# Designing a nanobody against a fungal DRBM domain

The site on this DRBM domain-containing protein from Agaricomycetidae poses a problem of mixed chemistry. Its helices, strands and loops set aliphatic and aromatic side chains among acidic and basic ones. A binder has to cover the greasy parts without burying a charge that has no partner.

Target sequence: MAVLQRKNRSDALSWNESTGGPGHAPIWTCKCKIEGEVKGVGTAAHKQDARNIAAEEALKALIDSGWS

Starting nanobody (VHH): QVQLVESGGALVQPGGSLRLSCAASGFTISIGLMRWYRQAPGKEREWVAGMIIIFSDKSYEDSVKGRFTISRDDARNTVYLQMNSLKPEDTAVYYCNVISRSNYWGQGTQVTVSS

A model of the two together, with the target as the first chain:
């Protein structure tokens, strides 16, 4: 897999977001995908919290791969 | 030395506007997760807005959507929070937080919205 060169690469990012659990207390699962590959997963009661957790995990993966 | 420095906090009237800055030194913010938090007296710190900087993927807490805009200036290694249509309930100390190789916090800048 080639390392992404960051310049106008906003289309490399995509999300899969879903809910589970009881309807009155949904649990969000957000998956942060880079070039179609899941690089981070977050779960939380609020979507933004789940997205933040997933984004942090994905960011660490990008740093480890030498992405800049 | 690595640091984040917020600036731009002020006293403004309701309906007014402010632009907060978060300037980074000692590291490049281009691959990082930037967030703005705020803390009003007697309340817990709450998330306001965030951006995955390299993708410009922006998100906002519901009460500020349409009023606040996060942006960046890569040449100045700086992120901004433009705050429009300010309300008294926006009164708080605003903090910037950047996660990259480490988790960095600024010192905070006071925003007061009062007539």
């Amino acid at each position: 897999m080639a390392v992404l060169q960051r310049k106008n690469r906003s289309d490399a990012l995509s999300w899969n977001e879903s809910t589970g659990g009881p309807g009155h207390a949904p649990i969000w699962t957000c998956k942060c995908k880079i070039e179609g590959e899941v690089k981070g997963v977050g779960t939380a009661a609020h979507k933004q919290d789940a997205r933040n957790i997933a984004a942090e995990e994905a960011l660490k993966a990008l740093i480890d791969s030498g992405w800049s | 030395q690595v640091q984040l420095v917020e600036s731009g906090g002020a006293l403004v009237q309701p309906g007014g506007s402010l632009r907060l800055s978060c300037a980074a030194s000692g590291f490049t913010i281009s691959i990082g997760l930037m967030r703005w938090y705020r803390q009003a007296p007697g309340k817990e710190r709450e998330w306001v807005a965030g951006m995955i900087i390299i993708f410009s993927d922006k998100s906002y807490e519901d009460s500020v959507k349409g009023r606040f805009t996060i942006s960046r200036d890569d040449a100045r290694n700086t992120v901004y929070l433009q705050m429009n249509s300010l309300k008294p309930e926006d009164t708080a100390v605003y903090y910037c937080n950047v996660i990259s190789r480490s988790n960095y916090w600024g010192q905070g800048t006071q925003v007061t919205v009062s007539s």

Residues are numbered sequentially along each chain, with no antibody numbering scheme. All structures and outcomes here are computed by a model, and none is measured in an assay. Each variant is compared with the parent sequence, meaning the best design so far. At first this is the starting nanobody, which the model cannot place on the target with confidence.

## Positions across the three CDRs

Valine in place of the binder's Ile99, in CDR3, ranks about the same as the parent sequence. Val99, one carbon smaller, is modelled against the target's Glu56 and Leu59, but there is no reliable earlier pose to compare it with. The mutation is not kept.

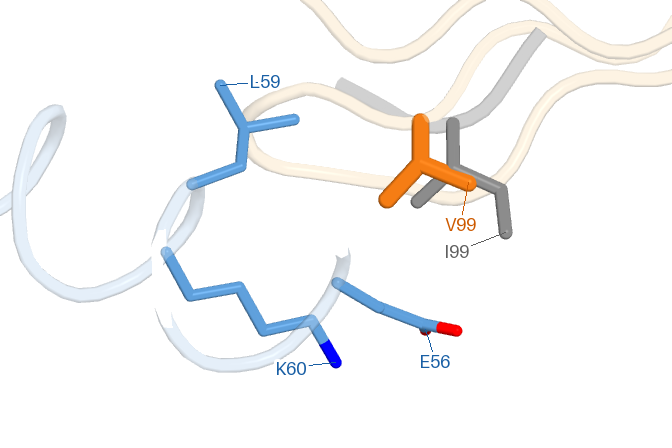
Valine in place of Ile99 near target Glu56, Leu59 and Lys60, with the old side chain gray, the new one orange and target residues blue. The close-ups each come from a single predicted structure, whose polar contacts are dashed; the text goes by what most predictions agree on, which may be fewer bonds.

A variant with asparagine in place of Asp57 in CDR2 and isoleucine in place of Ser100 in CDR3 ranks lower. One mutation removes a negative charge and the other trades a hydroxyl for nonpolar bulk. Neither design docks convincingly, so contacts cannot explain the drop.

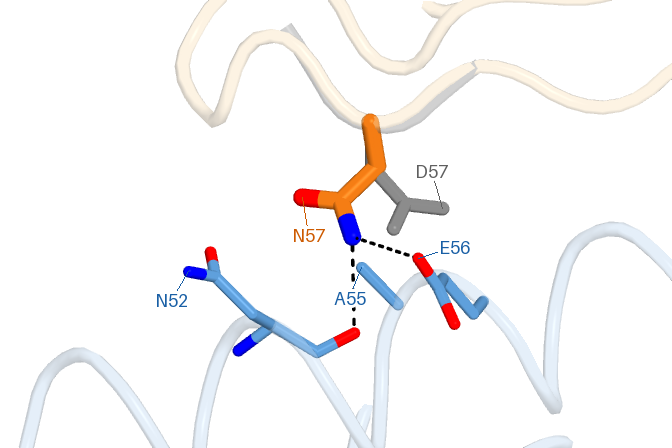
Asparagine in place of Asp57, with the old binder laid onto the new pose, near target Asn52, Ala55 and Glu56.

Putting isoleucine in place of Gly32 and arginine in place of Leu33 is predicted to impair binding. CDR1 gains bulk and a positive charge and loses a flexible glycine. The pose remains uncertain, and neither mutation can be singled out.

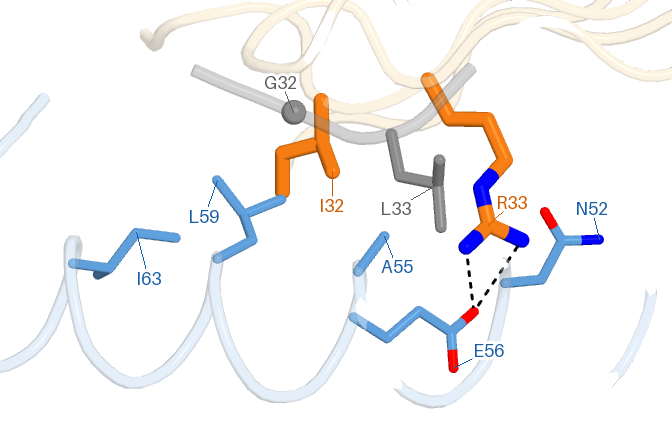
Arginine in place of Leu33 and isoleucine in place of Gly32, with target Asn52, Ala55, Glu56, Leu59 and Ile63.

Methionine in place of Leu33 leaves the ranking essentially unchanged. The side chain stays nonpolar and similar in size, and no dependable pose emerges. Leucine stays.

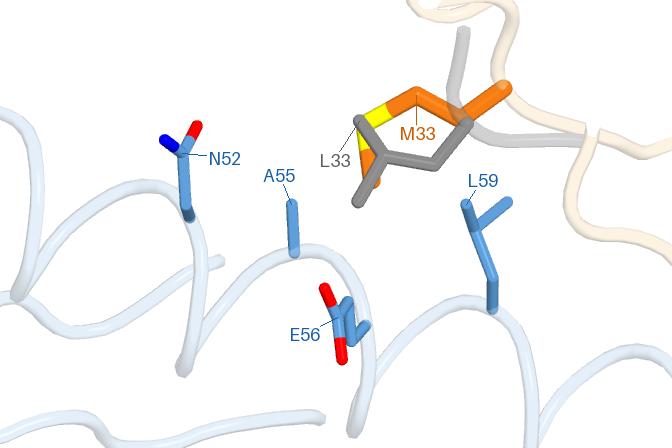
Methionine in place of Leu33, with target Asn52, Ala55, Glu56 and Leu59.

With methionine in place of Arg35 and threonine in place of Phe55, the nanobody is less likely to bind, by the model. It gives up a positive charge in CDR1 and an aromatic ring in CDR2, though there are no trustworthy contacts to show which matters.

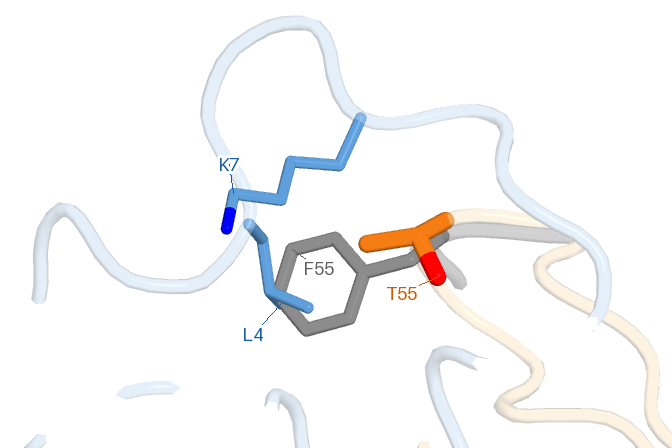
Threonine in place of Phe55, with the old binder laid onto the new pose, near target Leu4 and Lys7.

Leucine in place of both Ile31 and Gly32, together with valine in place of Asp57, ranks worse. The loops become more hydrophobic overall, yet the model still finds no settled position for them. The starting nanobody remains the parent sequence.

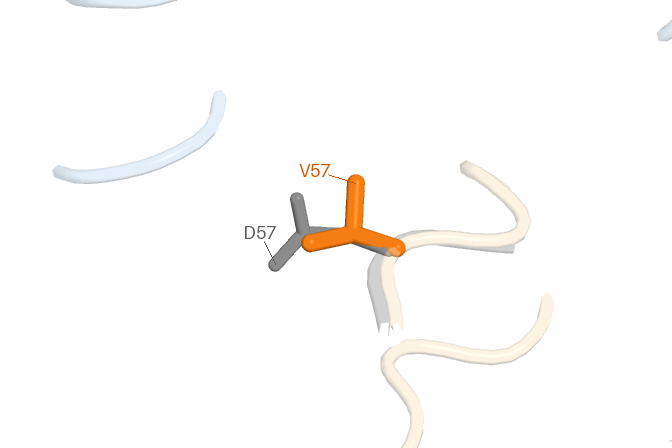
Valine in place of Asp57, with the old binder laid onto the new pose and no target residue close enough to draw.

Proline in place of Lys58 in CDR2, paired with lysine in place of Ile99, makes little difference to the ranking. A positive charge in effect moves from CDR2 to CDR3, the placement stays unresolved, and neither mutation is retained.

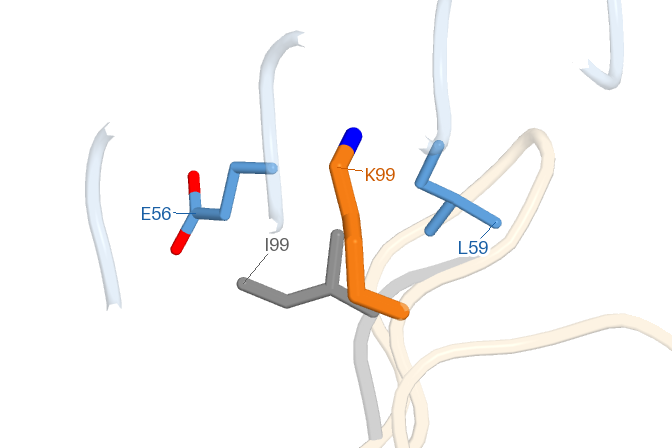
Lysine in place of Ile99, with target Glu56 and Leu59.

## CDR2 and CDR1 along the target's helix

Methionine in place of Ile52 in CDR2, with threonine in place of Ser100, is predicted to improve binding. The model now settles on a pose, in which Met52 rests on the target's Ala55 and Thr100 only grazes its Leu59 and Ile63. Methionine's flexible, unbranched chain may fit over the small alanine more easily than isoleucine, although the two mutations are not tested apart. Both enter the parent sequence.

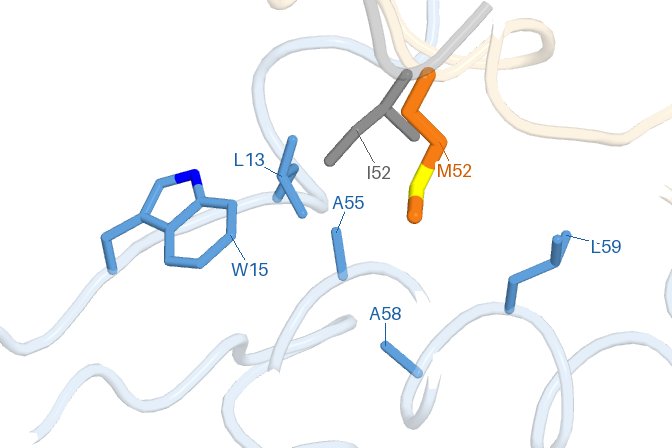
Methionine in place of Ile52, with target Leu13, Trp15, Ala55, Ala58 and Leu59.

The variant carrying proline in place of Leu33 and isoleucine in place of Phe55 ranks far lower. In the parent sequence, Leu33 covers the target's Ala55, Glu56 and Leu59, while Phe55 nestles among its Arg9, Ala12, Leu13, Ile34, Leu62 and Trp67. The variant has no reliable pose. Isoleucine may be too small for that largely nonpolar pocket, and proline may distort CDR1; either could account for the loss.

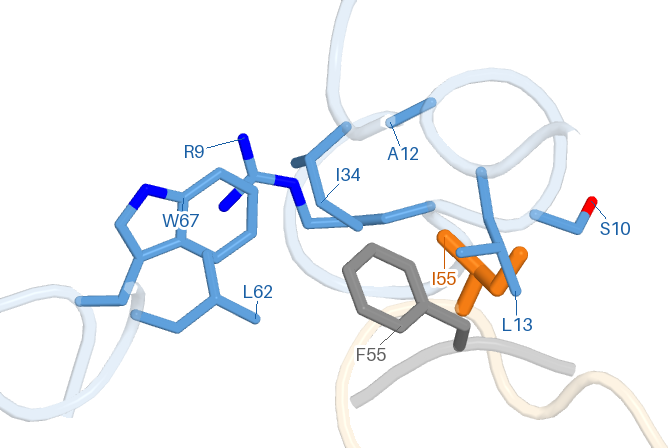
Isoleucine in place of Phe55, with the variant laid onto the earlier pose, among target Arg9, Ser10, Ala12, Leu13, Ile34, Leu62 and Trp67.

Valine in place of Leu33, isoleucine in place of Met52 and aspartate in place of Ser56 are together predicted to diminish binding. The pose becomes uncertain again. Both binder side chains that lay on the target's Ala55 now have less reach, and a charge replaces a serine that brushed its Asn8. The result fits a preference for Met52 without isolating it, and the variant is dropped.

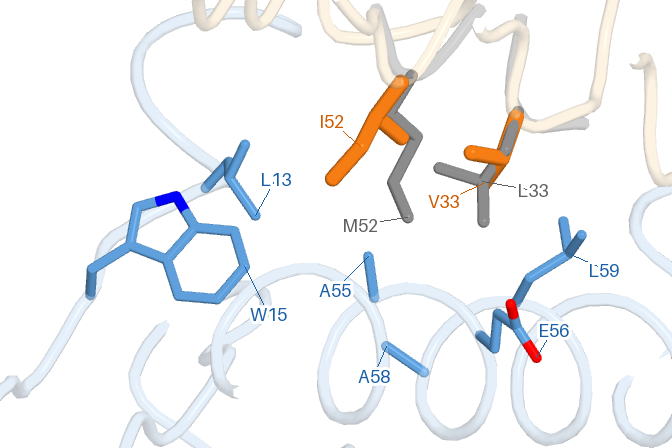
Valine in place of Leu33 and isoleucine in place of Met52, with target Leu13, Trp15, Ala55, Glu56, Ala58 and Leu59.

## The edge near the target's N-terminus

Leucine in place of Ile31, serine in place of Gly32 and glutamine in place of Ile54 make a variant that is more likely to bind, by the model. Ile54 lay against the target's Arg9 and Trp67. Gln54 keeps the Trp67 contact, packs against Arg6 and hydrogen bonds to its backbone, and forms a main-chain hydrogen bond with Arg9. A polar amide plausibly suits this edge, where target backbone is available.

Leu31 still touches the target's Leu59 but exchanges Leu62 for Ile63, and Ser32, like the glycine, only skims Leu59. Elsewhere, framework Trp47 meets the target's Asn52, while binder Arg35 loses its contacts with that residue and Leu33 leaves Leu59. All three mutations are carried forward and share the credit.

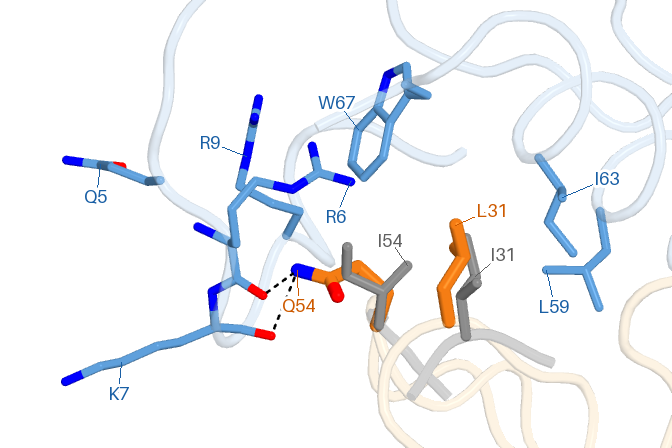
Glutamine in place of Ile54 and leucine in place of Ile31, with target Gln5, Arg6, Lys7, Arg9, Leu59, Ile63 and Trp67.

A variant combining alanine in place of Leu33, isoleucine in place of Gln54 and serine in place of Thr100 ranks worse. Ala33 gives up the packing on the target's Ala55 and Glu56 and hardly reaches Leu59. Ile54 keeps the main-chain bond to Arg9 and the Trp67 contact but loses Arg6, and position 100 stays peripheral. Binder Leu31 gains contact with Trp67, while Asp57 loses a hydrogen bond to the target's Trp15. The lost packing and hydrogen bonds probably outweigh that gain, and the parent sequence stands.

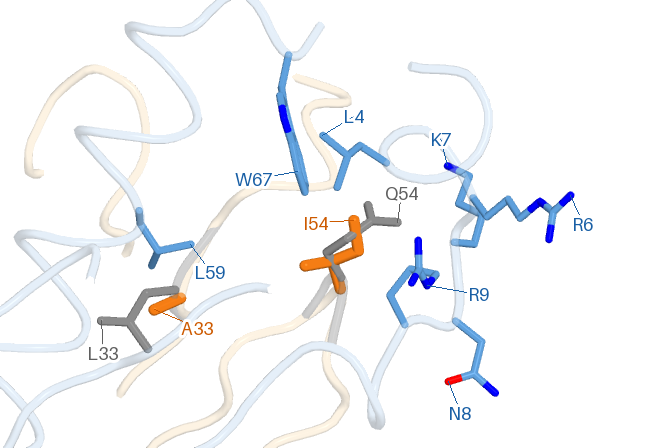
Isoleucine in place of Gln54 and alanine in place of Leu33, with target Leu4, Arg6, Lys7, Asn8, Arg9, Leu59 and Trp67.

On its own, asparagine in place of Ser56 is predicted to boost binding. The local contacts do not explain why: Ser56 hydrogen bonded to the target's Asn8, whereas Asn56 only brushes Asn8 and Ser10. The benefit may come from a shift in the neighbors. Binder Gln54 now packs against Arg9 and hydrogen bonds to Trp67 instead of packing on it, and Leu31 also reaches Trp67. Asn56 joins the parent sequence.

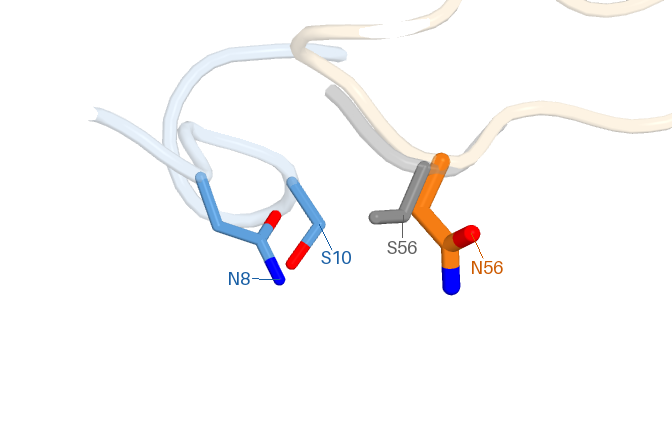
Asparagine in place of Ser56, with target Asn8 and Ser10.

## CDR2 beside the target's strands

Leucine in place of Asp57 makes the nanobody much less likely to bind, by the model. Asp57 lies against the target's Leu13, hydrogen bonds to Trp15 and forms a salt bridge with Arg51. Leucine is of similar size but can make neither polar interaction, and the model can no longer place the binder with confidence. This single mutation points to the carboxylate as an anchor, in line with the lower ranking of the earlier variants carrying asparagine or valine here.

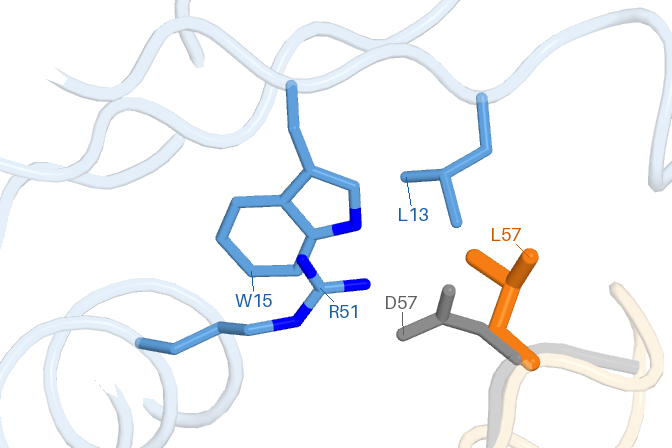
Leucine in place of Asp57, with the variant laid onto the earlier pose, near target Leu13, Trp15 and Arg51.

Threonine in place of Phe55, along with histidine in place of Thr100, is predicted to impair binding severely. Phe55 was seated among the target's Arg9, Leu13, Ile34, Leu62 and Trp67, whereas Thr100 had only glancing contact with Lys60 and Ile63. No dependable pose survives. Emptying the pocket seems the likelier cause, though the bulkier histidine may contribute. This variant is also discarded.

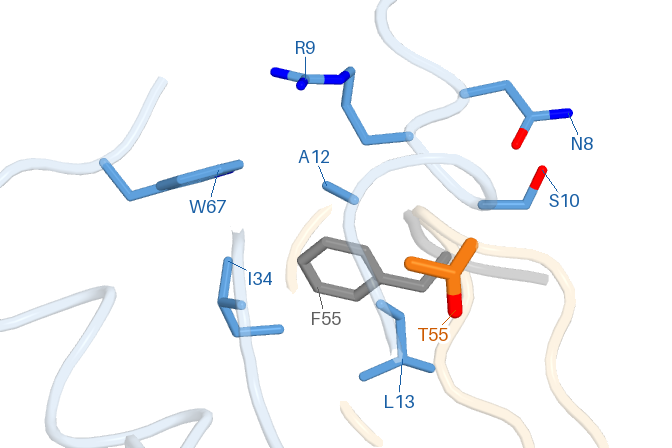
Threonine in place of Phe55, with the variant laid onto the earlier pose, among target Asn8, Arg9, Ser10, Ala12, Leu13, Ile34 and Trp67.

## CDR1 and CDR3 at the helix face

With threonine in place of Ser30 and valine in place of Ile99, the design ranks higher. Neither mutated site explains this directly: position 30 has no steady target contact before or after, and Val99 rests on the target's Glu56 and Lys60 just as isoleucine did. Elsewhere, binder Arg35 gains a hydrogen bond to Asn52 and Phe55 picks up Ala12, while Asp74 loses its packing and salt bridge with Arg6. A small resettling of the interface may be responsible. Val99 alone made little difference in the starting nanobody, but that different background does not justify crediting Thr30. Both are kept.

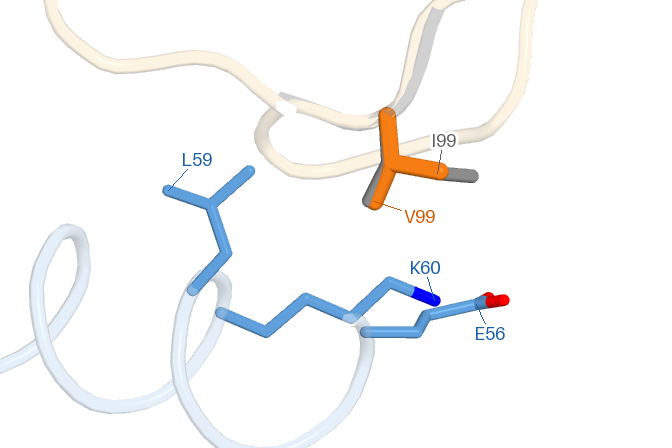
Valine in place of Ile99, with target Glu56, Leu59 and Lys60.

## The interface as a whole

That last variant is the best overall. It ranks far better than the starting nanobody, and its predicted interface is moderately confident. It carries Thr30, Leu31, Ser32, Met52, Gln54, Asn56, Val99 and Thr100.

Final sequence: QVQLVESGGALVQPGGSLRLSCAASGFTITLSLMRWYRQAPGKEREWVAGMMIQFNDKSYEDSVKGRFTISRDDARNTVYLQMNSLKPEDTAVYYCNVVTRSNYWGQGTQVTVSS

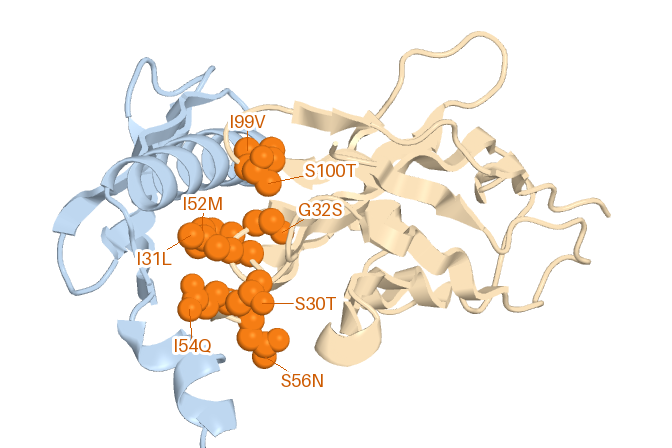
The whole final complex, with the target pale blue, the binder pale orange and side chains that differ from the start as orange spheres.

The predictions favor two anchors in CDR2. The best supported is aspartate at binder position 57, paired with the target's Trp15 and Arg51. The other is phenylalanine at 55, in the pocket lined by the target's Leu13, Ile34, Leu62 and Trp67, although it is only ever replaced alongside another mutation.

Along the helix, the model prefers nonpolar side chains with some reach: binder Leu31 on Leu59 and Ile63, and Leu33 and Met52 over Ala55. Near the target's N-terminus it favors neutral amides at binder positions 54 and 56. Polar partners complete the modelled interface, with binder Arg35 and Asn103 meeting the target's Glu56 and binder Arg101 pairing with its Asp64, though none is tested alone.

By these predictions, the changes to avoid are removing the charge at binder position 57, replacing the ring at 55 with a smaller side chain and, more tentatively, shortening Leu33. Added hydrophobicity is favored only where the target offers a nonpolar surface to meet it.